# Variants of a minibinder against an AsnC/Lrp ligand-binding domain

The starting design, a 94-residue minibinder, lay with one strand paired to a strand of its target and two helices against the neighbouring surface. The target was an AsnC/Lrp transcription regulator ligand-binding domain-containing protein from the Terrabacteria group.

Target sequence: MVRPGHPLAQESPRRFSAYVFVSCYQPKRVREALSQLPGVTKAHVLMGASEVALVIEEKNLASLQMRLSEVQATPGVRKLSVKVAA

Starting binder: SNPGFPPVFVFEVTLDAKETPKEKIKAKKKFIKAPKKGIKDLKKWAKYYASLASQSEAAKKIAQYMQDFIKAMKKDLKVLKKFLKQMIKDYKAQ

Computed backbone of the complex, before any changes:
């Protein structure tokens, strides 16, 4: 929830942070590819797993879905687990 | 997470990289359905804060913010529903 005086008040009403865990082959290459996508603010290989953790920030759900589709289409990606917060 | 600012809205989905057309339809249905529960909860909070608006300027601003967010979310879902309708139409036509 955004309180009065919170920095997000100027960017109201919509901003989504999606925390995405990507099961993939070749996680170093996948991380590099995913880090180049618009809206991806963080991308990290998770130690000991063929998995990349992303943070995606988008202004609306349609943009978020489009971005997730681009993640799905990235070579080497197998599955996404997505948690969205706003 | 931001310090001192709890998330207002949360939903989860799982997506596979390779999806058949039927699976894509199912996934888009889930992506539309999941945020609806969050909107329902937000409506209850917005109503609560609106009931306090005559007594508190802060409550008034919070209610307005929540109402604006709900409107924006509904607009987003309407766009996604249009895309889903077209996907289903295309699937049936093949």
């Amino acid at each position: 929830m955004v309180r009065p005086g919170h920095p997000l008040a100027q960017e109201s009403p919509r901003r989504f942070s999606a925390y995405v865990f990507v099961s993939c082959y070749q996680p170093k290459r996948v991380r590099e590819a995913l880090s180049q996508l618009p809206g991806v603010t963080k991308a990290h290989v998770l130690m000991g797993a063929s998995e990349v953790a992303l943070v995606i920030e988008e202004k609306n759900l349609a943009s978020l879905q489009m971005r997730l589709s681009e993640v799905q289409a990235t070579p080497g990606v197998r599955k996404l687990s997505v948690k969205v917060a706003a | 997470s931001n310090p001192g600012f709890p998330p207002v809205f949360v939903f989860e989905v799982t997506l596979d990289a390779k999806e058949t057309p039927k699976e894509k339809i199912k996934a888009k249905k889930k992506f539309i359905k999941a945020p609806k529960k969050g909107i329902k909860d937000l409506k209850k909070w917005a109503k609560y804060y609106a009931s306090l608006a005559s007594q508190s300027e802060a409550a008034k601003k919070i209610a307005q913010y929540m109402q604006d967010f709900i409107k924006a979310m509904k607009k987003d879902l309407k766009v996604l529903k249009k895309f889903l309708k077209q996907m289903i139409k295309d699937y049936k036509a093949q």

Backbone hydrogen bonds joined binder residues between Val8 and Ala17 to the target stretch from Arg78 to Ala86. The binder's helices met a target helix bearing Leu61, Leu64, Gln65 and Leu68, and the second also reached target Phe16.

All structures and effects on binding here were computed, and are plausible estimates rather than measurements. Each variant was compared with the parent sequence, the best design at that point.

## 1. Glu19Lys

Glu19, in a binder loop, formed a hydrogen bond with target Gln72. Reversing its charge gave a predicted gain, and the mutation was kept. Lys19 had no steady partner, but binder Val10 gained contact with target Ala85 and binder Phe31 with target Leu61, while some packing near the loop lapsed. The benefit may have been indirect.

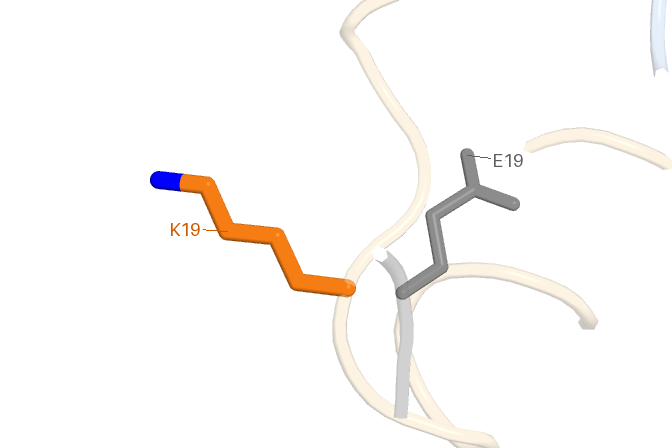
Glu19Lys, with the old side chain gray and the new one orange; target residues, blue in close-ups, are too distant to appear here. Dashes in these pictures mark polar contacts in a single prediction; a bond that most other predictions lack is treated as absent in the text.

## 2. Ala17Glu

Binder loop residue Ala17 rested against target Arg78, their backbones hydrogen-bonded. Glutamate produced a predicted loss. Both interactions survived, and contacts were added nearby, including a hydrogen bond from binder Lys18 to target Gln72. No salt bridge formed with the arginine, and the contacts did not explain the loss.

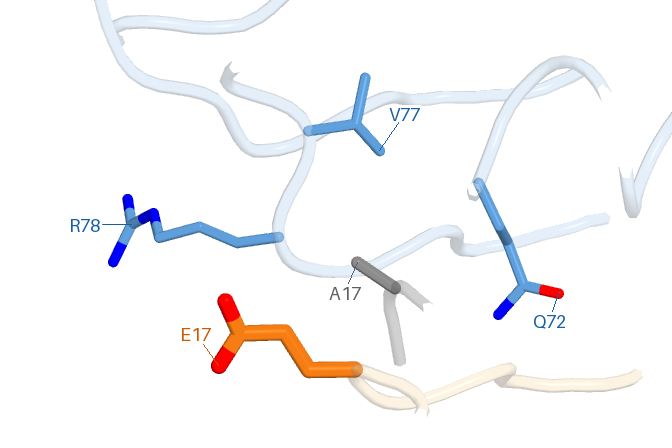
Ala17Glu beside target Gln72, Val77 and Arg78.

## 3. Asp76Ile

From the binder's second helix, Asp76 touched target Asn60 and Leu61 and hydrogen-bonded to the latter's backbone. The predicted loss with isoleucine was large, and the binder could not be placed reliably. Aspartate can cap an exposed backbone amide at the start of a helix, a likely role here that a hydrocarbon could not fill.

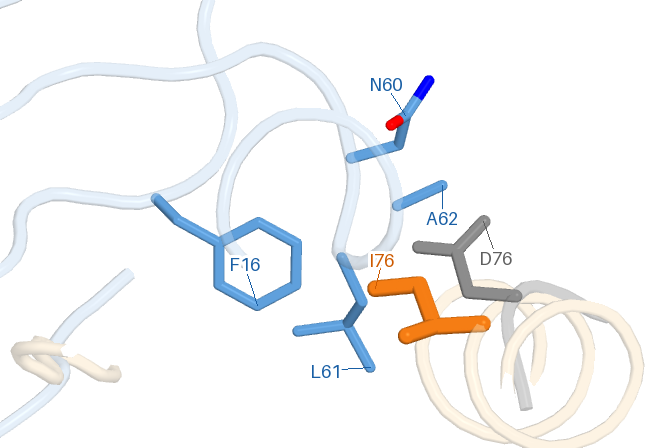
Asp76Ile overlaid on the parent pose, near target Phe16, Asn60, Leu61 and Ala62.

## 4. Val13Trp

Val13 of the binder strand met target Val82 through both packing and backbone pairing. Tryptophan caused a large predicted loss. No dependable arrangement of the complex emerged, suggesting that the indole was too bulky to fit while the strands stayed paired.

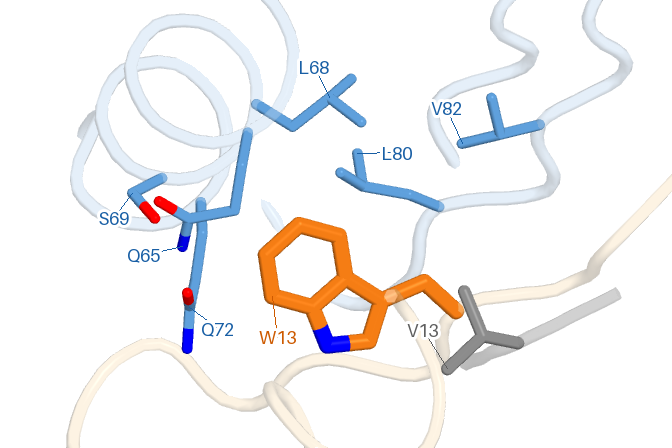
Val13Trp among target Gln65, Leu68, Leu80 and Val82.

## 5. Leu15Ala

Further along the binder strand, Leu15 lay against target Leu68 and Gln72 and paired with the backbone of target Leu80. A large predicted loss followed its truncation. The binder shifted: Ala15 now met target Val77 and Arg78, and binder Val8 paired with target Val84 instead of Ala86. A longer side chain probably helped hold the strand in register.

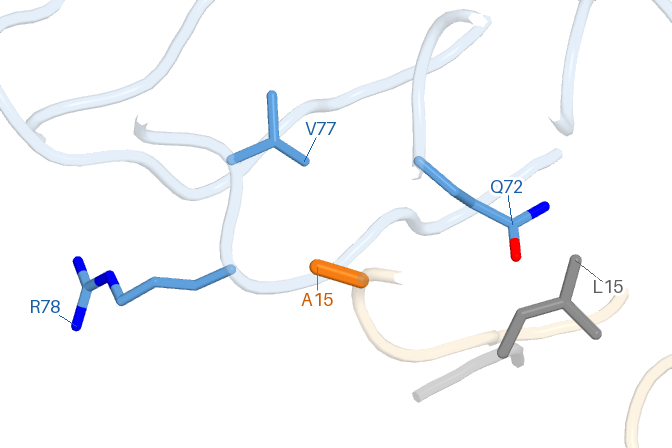
Leu15Ala in the variant's pose, with target Gln72, Val77 and Arg78.

## 6. Phe11Glu

Binder strand residue Phe11 contacted target Leu61 and Val84 and shared a backbone hydrogen bond with the valine. The glutamate variant showed a large predicted loss. Its position on the target was uncertain, plausibly because burying a charge between these nonpolar residues was costly.

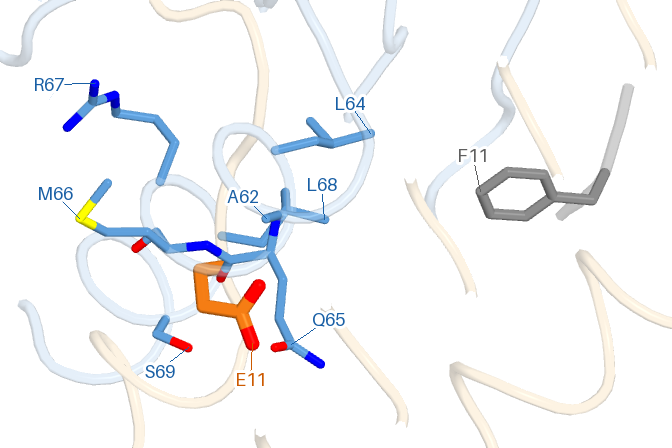
Phe11Glu overlaid on the parent pose, with target Leu64, Gln65 and Leu68 among those drawn.

## 7. Phe9Trp

In the parent sequence, binder strand residue Phe9 only grazed target Lys83, Val84 and Ala85. Predicted binding was essentially unchanged by tryptophan, which was not kept. The larger ring settled against these residues and target Tyr19, so added contact alone was apparently not enough.

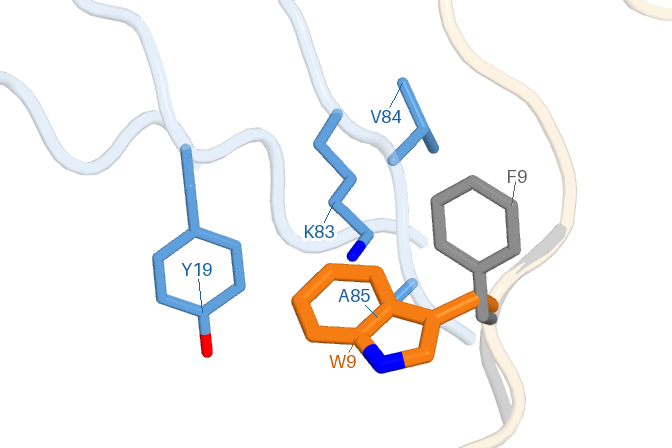
Phe9Trp with target Tyr19, Lys83, Val84 and Ala85.

## 8. Pro7Lys

Pro7, in the loop preceding the binder strand, brushed target Ala85 and Ala86. Lysine was predicted to be neutral and was not adopted. It sat more closely against both alanines and hydrogen-bonded to target Ser17, although at this edge water may have been an equally good partner.

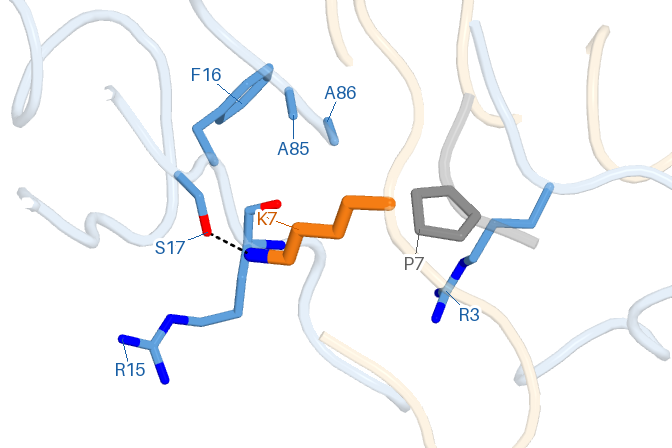
Pro7Lys near target Ser17, Ala85 and Ala86.

## 9. Tyr65Leu

Tyr65 on the binder's second helix made marginal contact with target Ala86. Its replacement led to a predicted loss. Leucine found no lasting partner, and binder Phe31 lost contact with target Leu61, although binder Asn2 gained a hydrogen bond to the backbone of target Arg15. The tyrosine may have supported the binder's own fold.

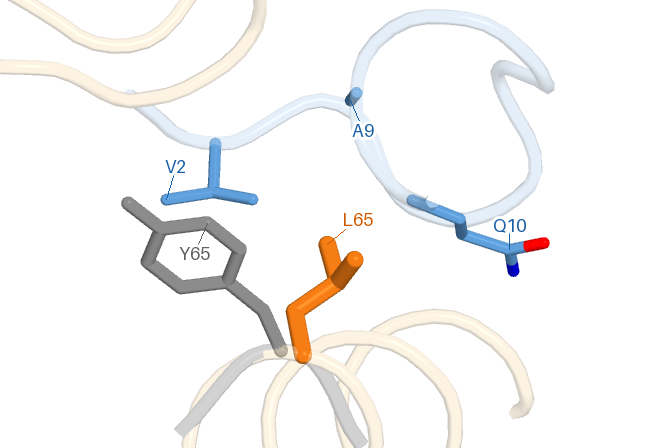
Tyr65Leu in the variant's pose, with target Val2, Ala9 and Gln10.

## 10. Phe31Val

Phe31 projected from the binder's first helix onto target Leu61, Leu64, Gln65 and Leu68. Valine brought a large predicted loss, leaving no trustworthy binding geometry. It was probably too short to cover this leucine-rich patch, and its branched shape is also less suited to a helix.

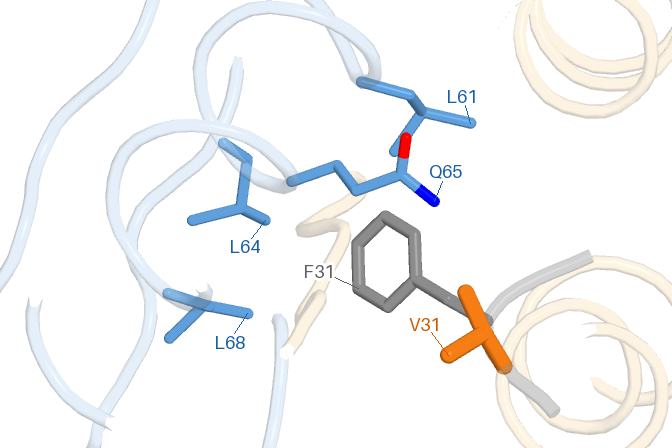
Phe31Val overlaid on the parent pose, facing target Leu61, Leu64, Gln65 and Leu68.

## 11. Phe11Ala

This mutation removed the ring with which binder Phe11 bridged target Leu61 and Val84. The result was a large predicted loss. Ala11 kept its backbone bond and packing with the valine but did not reach the leucine. Since both alanine and glutamate fared badly, the position appeared to need hydrophobic bulk, beyond the mere absence of charge.

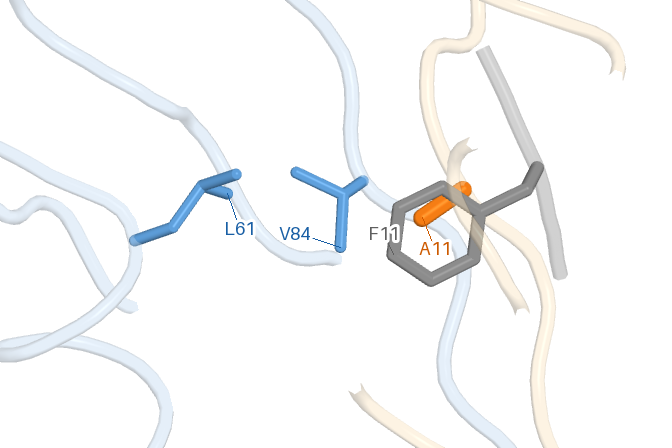
Phe11Ala with target Leu61 and Val84.

## 12. Pro35Val

Pro35, in the binder's first helix, leaned on target Leu61. Valine yielded a predicted gain and entered the parent sequence. It touched the same leucine, which gained binder Met73 as a partner and lost binder Phe31. Binder Val10 also packed against target Val84, and binder Lys28 hydrogen-bonded to target Ser69. Supplying the backbone amide hydrogen that proline lacks may have steadied the helix while preserving a nonpolar contact.

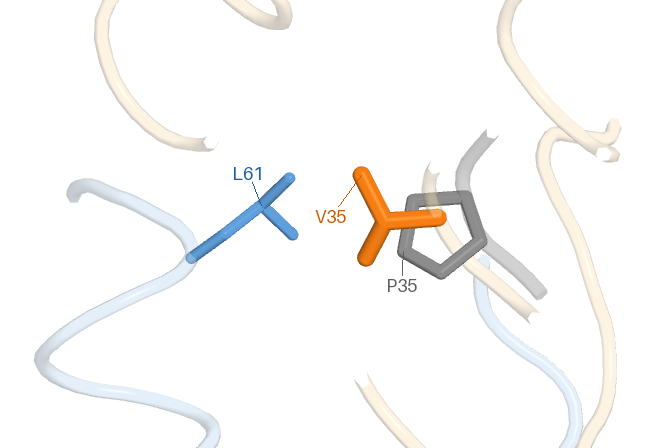
Pro35Val next to target Leu61.

## 13. Lys18Ala

Binder loop residue Lys18 scarcely reached target Gln72. A predicted gain came with alanine, which was carried forward. Ala18 packed against that glutamine and formed a backbone hydrogen bond with it, while binder Lys28 switched its hydrogen bond from target Ser69 to Gln65. The smaller side chain likely let the loop approach more closely.

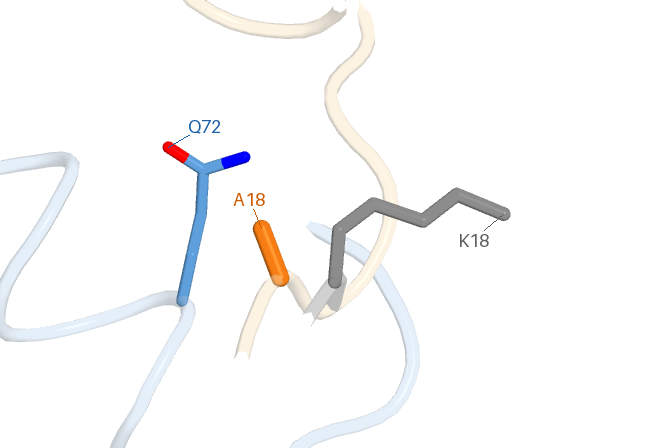
Lys18Ala beside target Gln72.

## 14. Leu15Glu

Binder Leu15 still lay against target Leu68 and Gln72. Glutamate made no appreciable difference to predicted binding, and leucine was retained. Glu15 lost target Leu68 but touched target Gln72 and Leu80 and kept the backbone pairing, while binder Glu12 gained a salt bridge with target Lys83. Side-chain length may have mattered more than hydrophobicity here, although alanine had been tried in an earlier parent sequence.

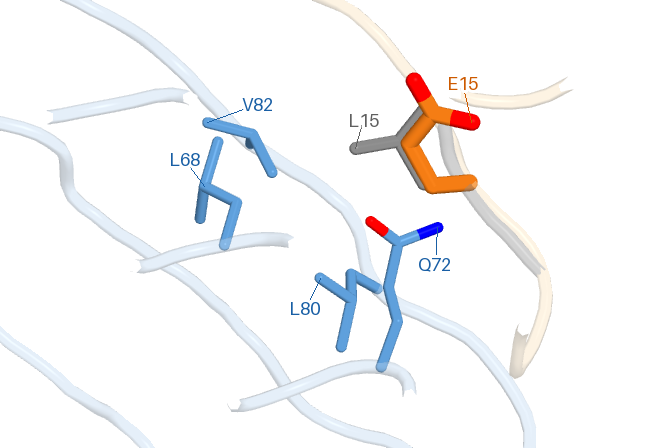
Leu15Glu with target Leu68, Gln72, Leu80 and Val82.

## 15. Pro7Val

Binder Pro7 remained at the fringe of target Ala85 and Ala86. With valine there was neither a predicted gain nor a loss, so proline stayed. Contact remained faint and, together with the lysine result, suggested a tolerant loop position.

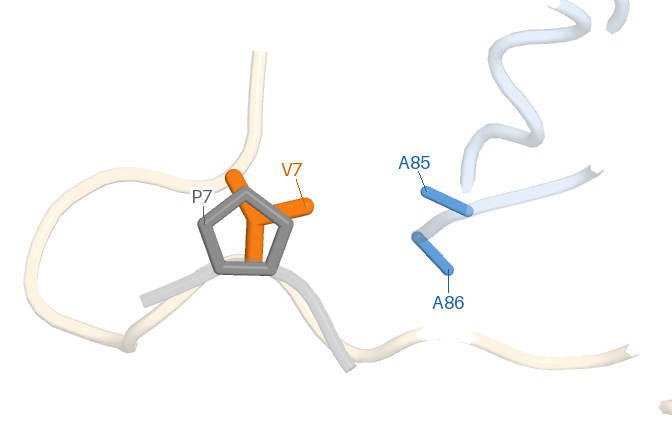
Pro7Val near target Ala85 and Ala86.

## 16. Ser1Ala

At the binder's amino terminus, Ser1 made glancing contact with target Arg14. The prediction held level for alanine, which was set aside. Ala1 merely skimmed target Arg15, as might be expected of a loose chain end.

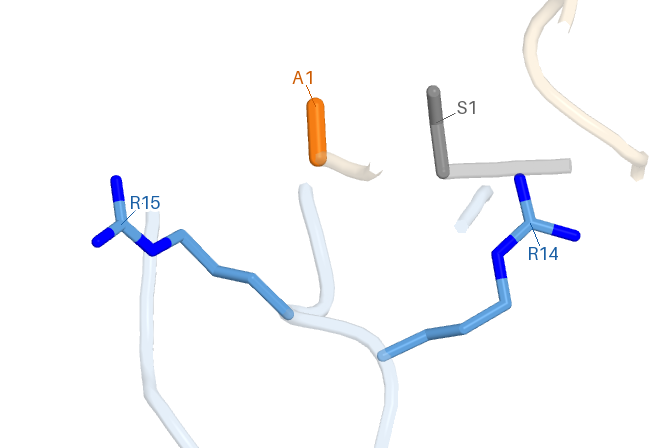
Ser1Ala with target Arg14 and Arg15.

## 17. Phe69Ile

Phe69 on the binder's second helix packed against target Phe16 and Ala86. The isoleucine variant registered a predicted gain and became the parent sequence. Ile69 kept only the contact with target Ala86, against which binder Val10 and Tyr65 now also packed. A smaller hydrophobic side chain may have let these neighbours close around the end of the target strand.

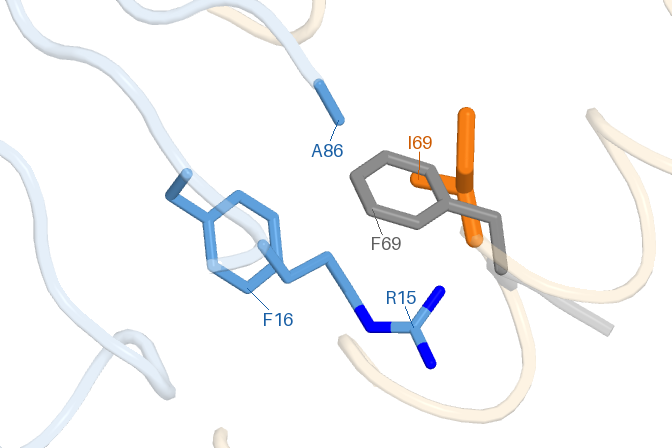
Phe69Ile with target Arg15, Phe16 and Ala86.

## 18. Glu12Asp

Glu12 of the binder strand lay against target Lys83 and formed a salt bridge with it. Shortening it left predicted binding about the same, and glutamate was kept. Asp12 preserved both interactions, presumably because the flexible lysine could reach either acid.

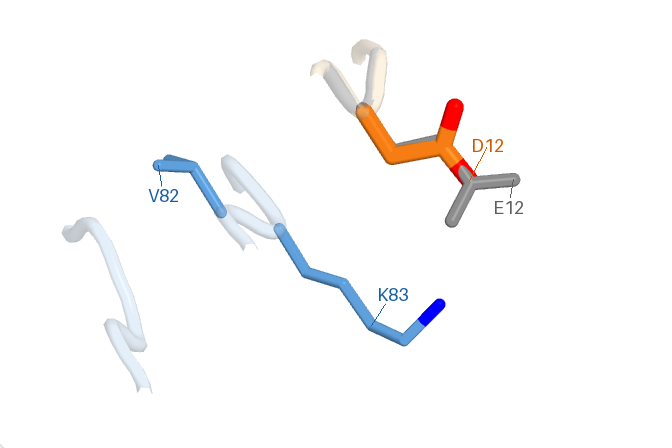
Glu12Asp beside target Val82 and Lys83.

## The final design and the target's preferences

The best design carried Lys18Ala + Glu19Lys + Pro35Val + Phe69Ile. It showed a large predicted gain over the start, with a confidently modelled interface in which binder Lys19 now touched target Ala73.

Final binder: SNPGFPPVFVFEVTLDAAKTPKEKIKAKKKFIKAVKKGIKDLKKWAKYYASLASQSEAAKKIAQYMQDIIKAMKKDLKVLKKFLKQMIKDYKAQ

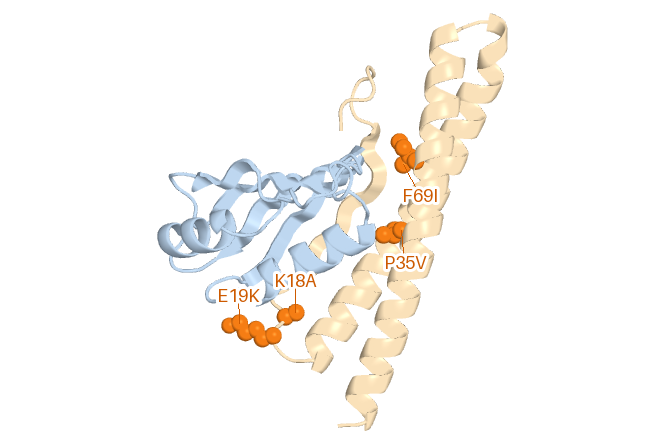
The final complex, with the target pale blue, the binder pale orange and side chains that differ from the start as orange spheres.

The predictions favored a binder strand paired in register with target Arg78 to Ala86, backed by nonpolar cover of target Leu61, Leu64 and Leu68. On the binder, this meant large hydrophobic rings at positions 11 and 31, a compact valine at 13, a side chain longer than alanine at 15, and aspartate at 76 to bond with the target backbone.

Around that core, they favored alanine at binder positions 17 and 18, lysine over glutamate at 19, valine over proline at 35, tyrosine over leucine at 65 and isoleucine over phenylalanine at 69. Either acid served at 12, and the mutations at 1, 7 and 9 made little difference, even when they added contacts. The changes predicted to be most worth avoiding were removing the rings at 11 or 31, crowding 13, truncating 15 and making 76 nonpolar.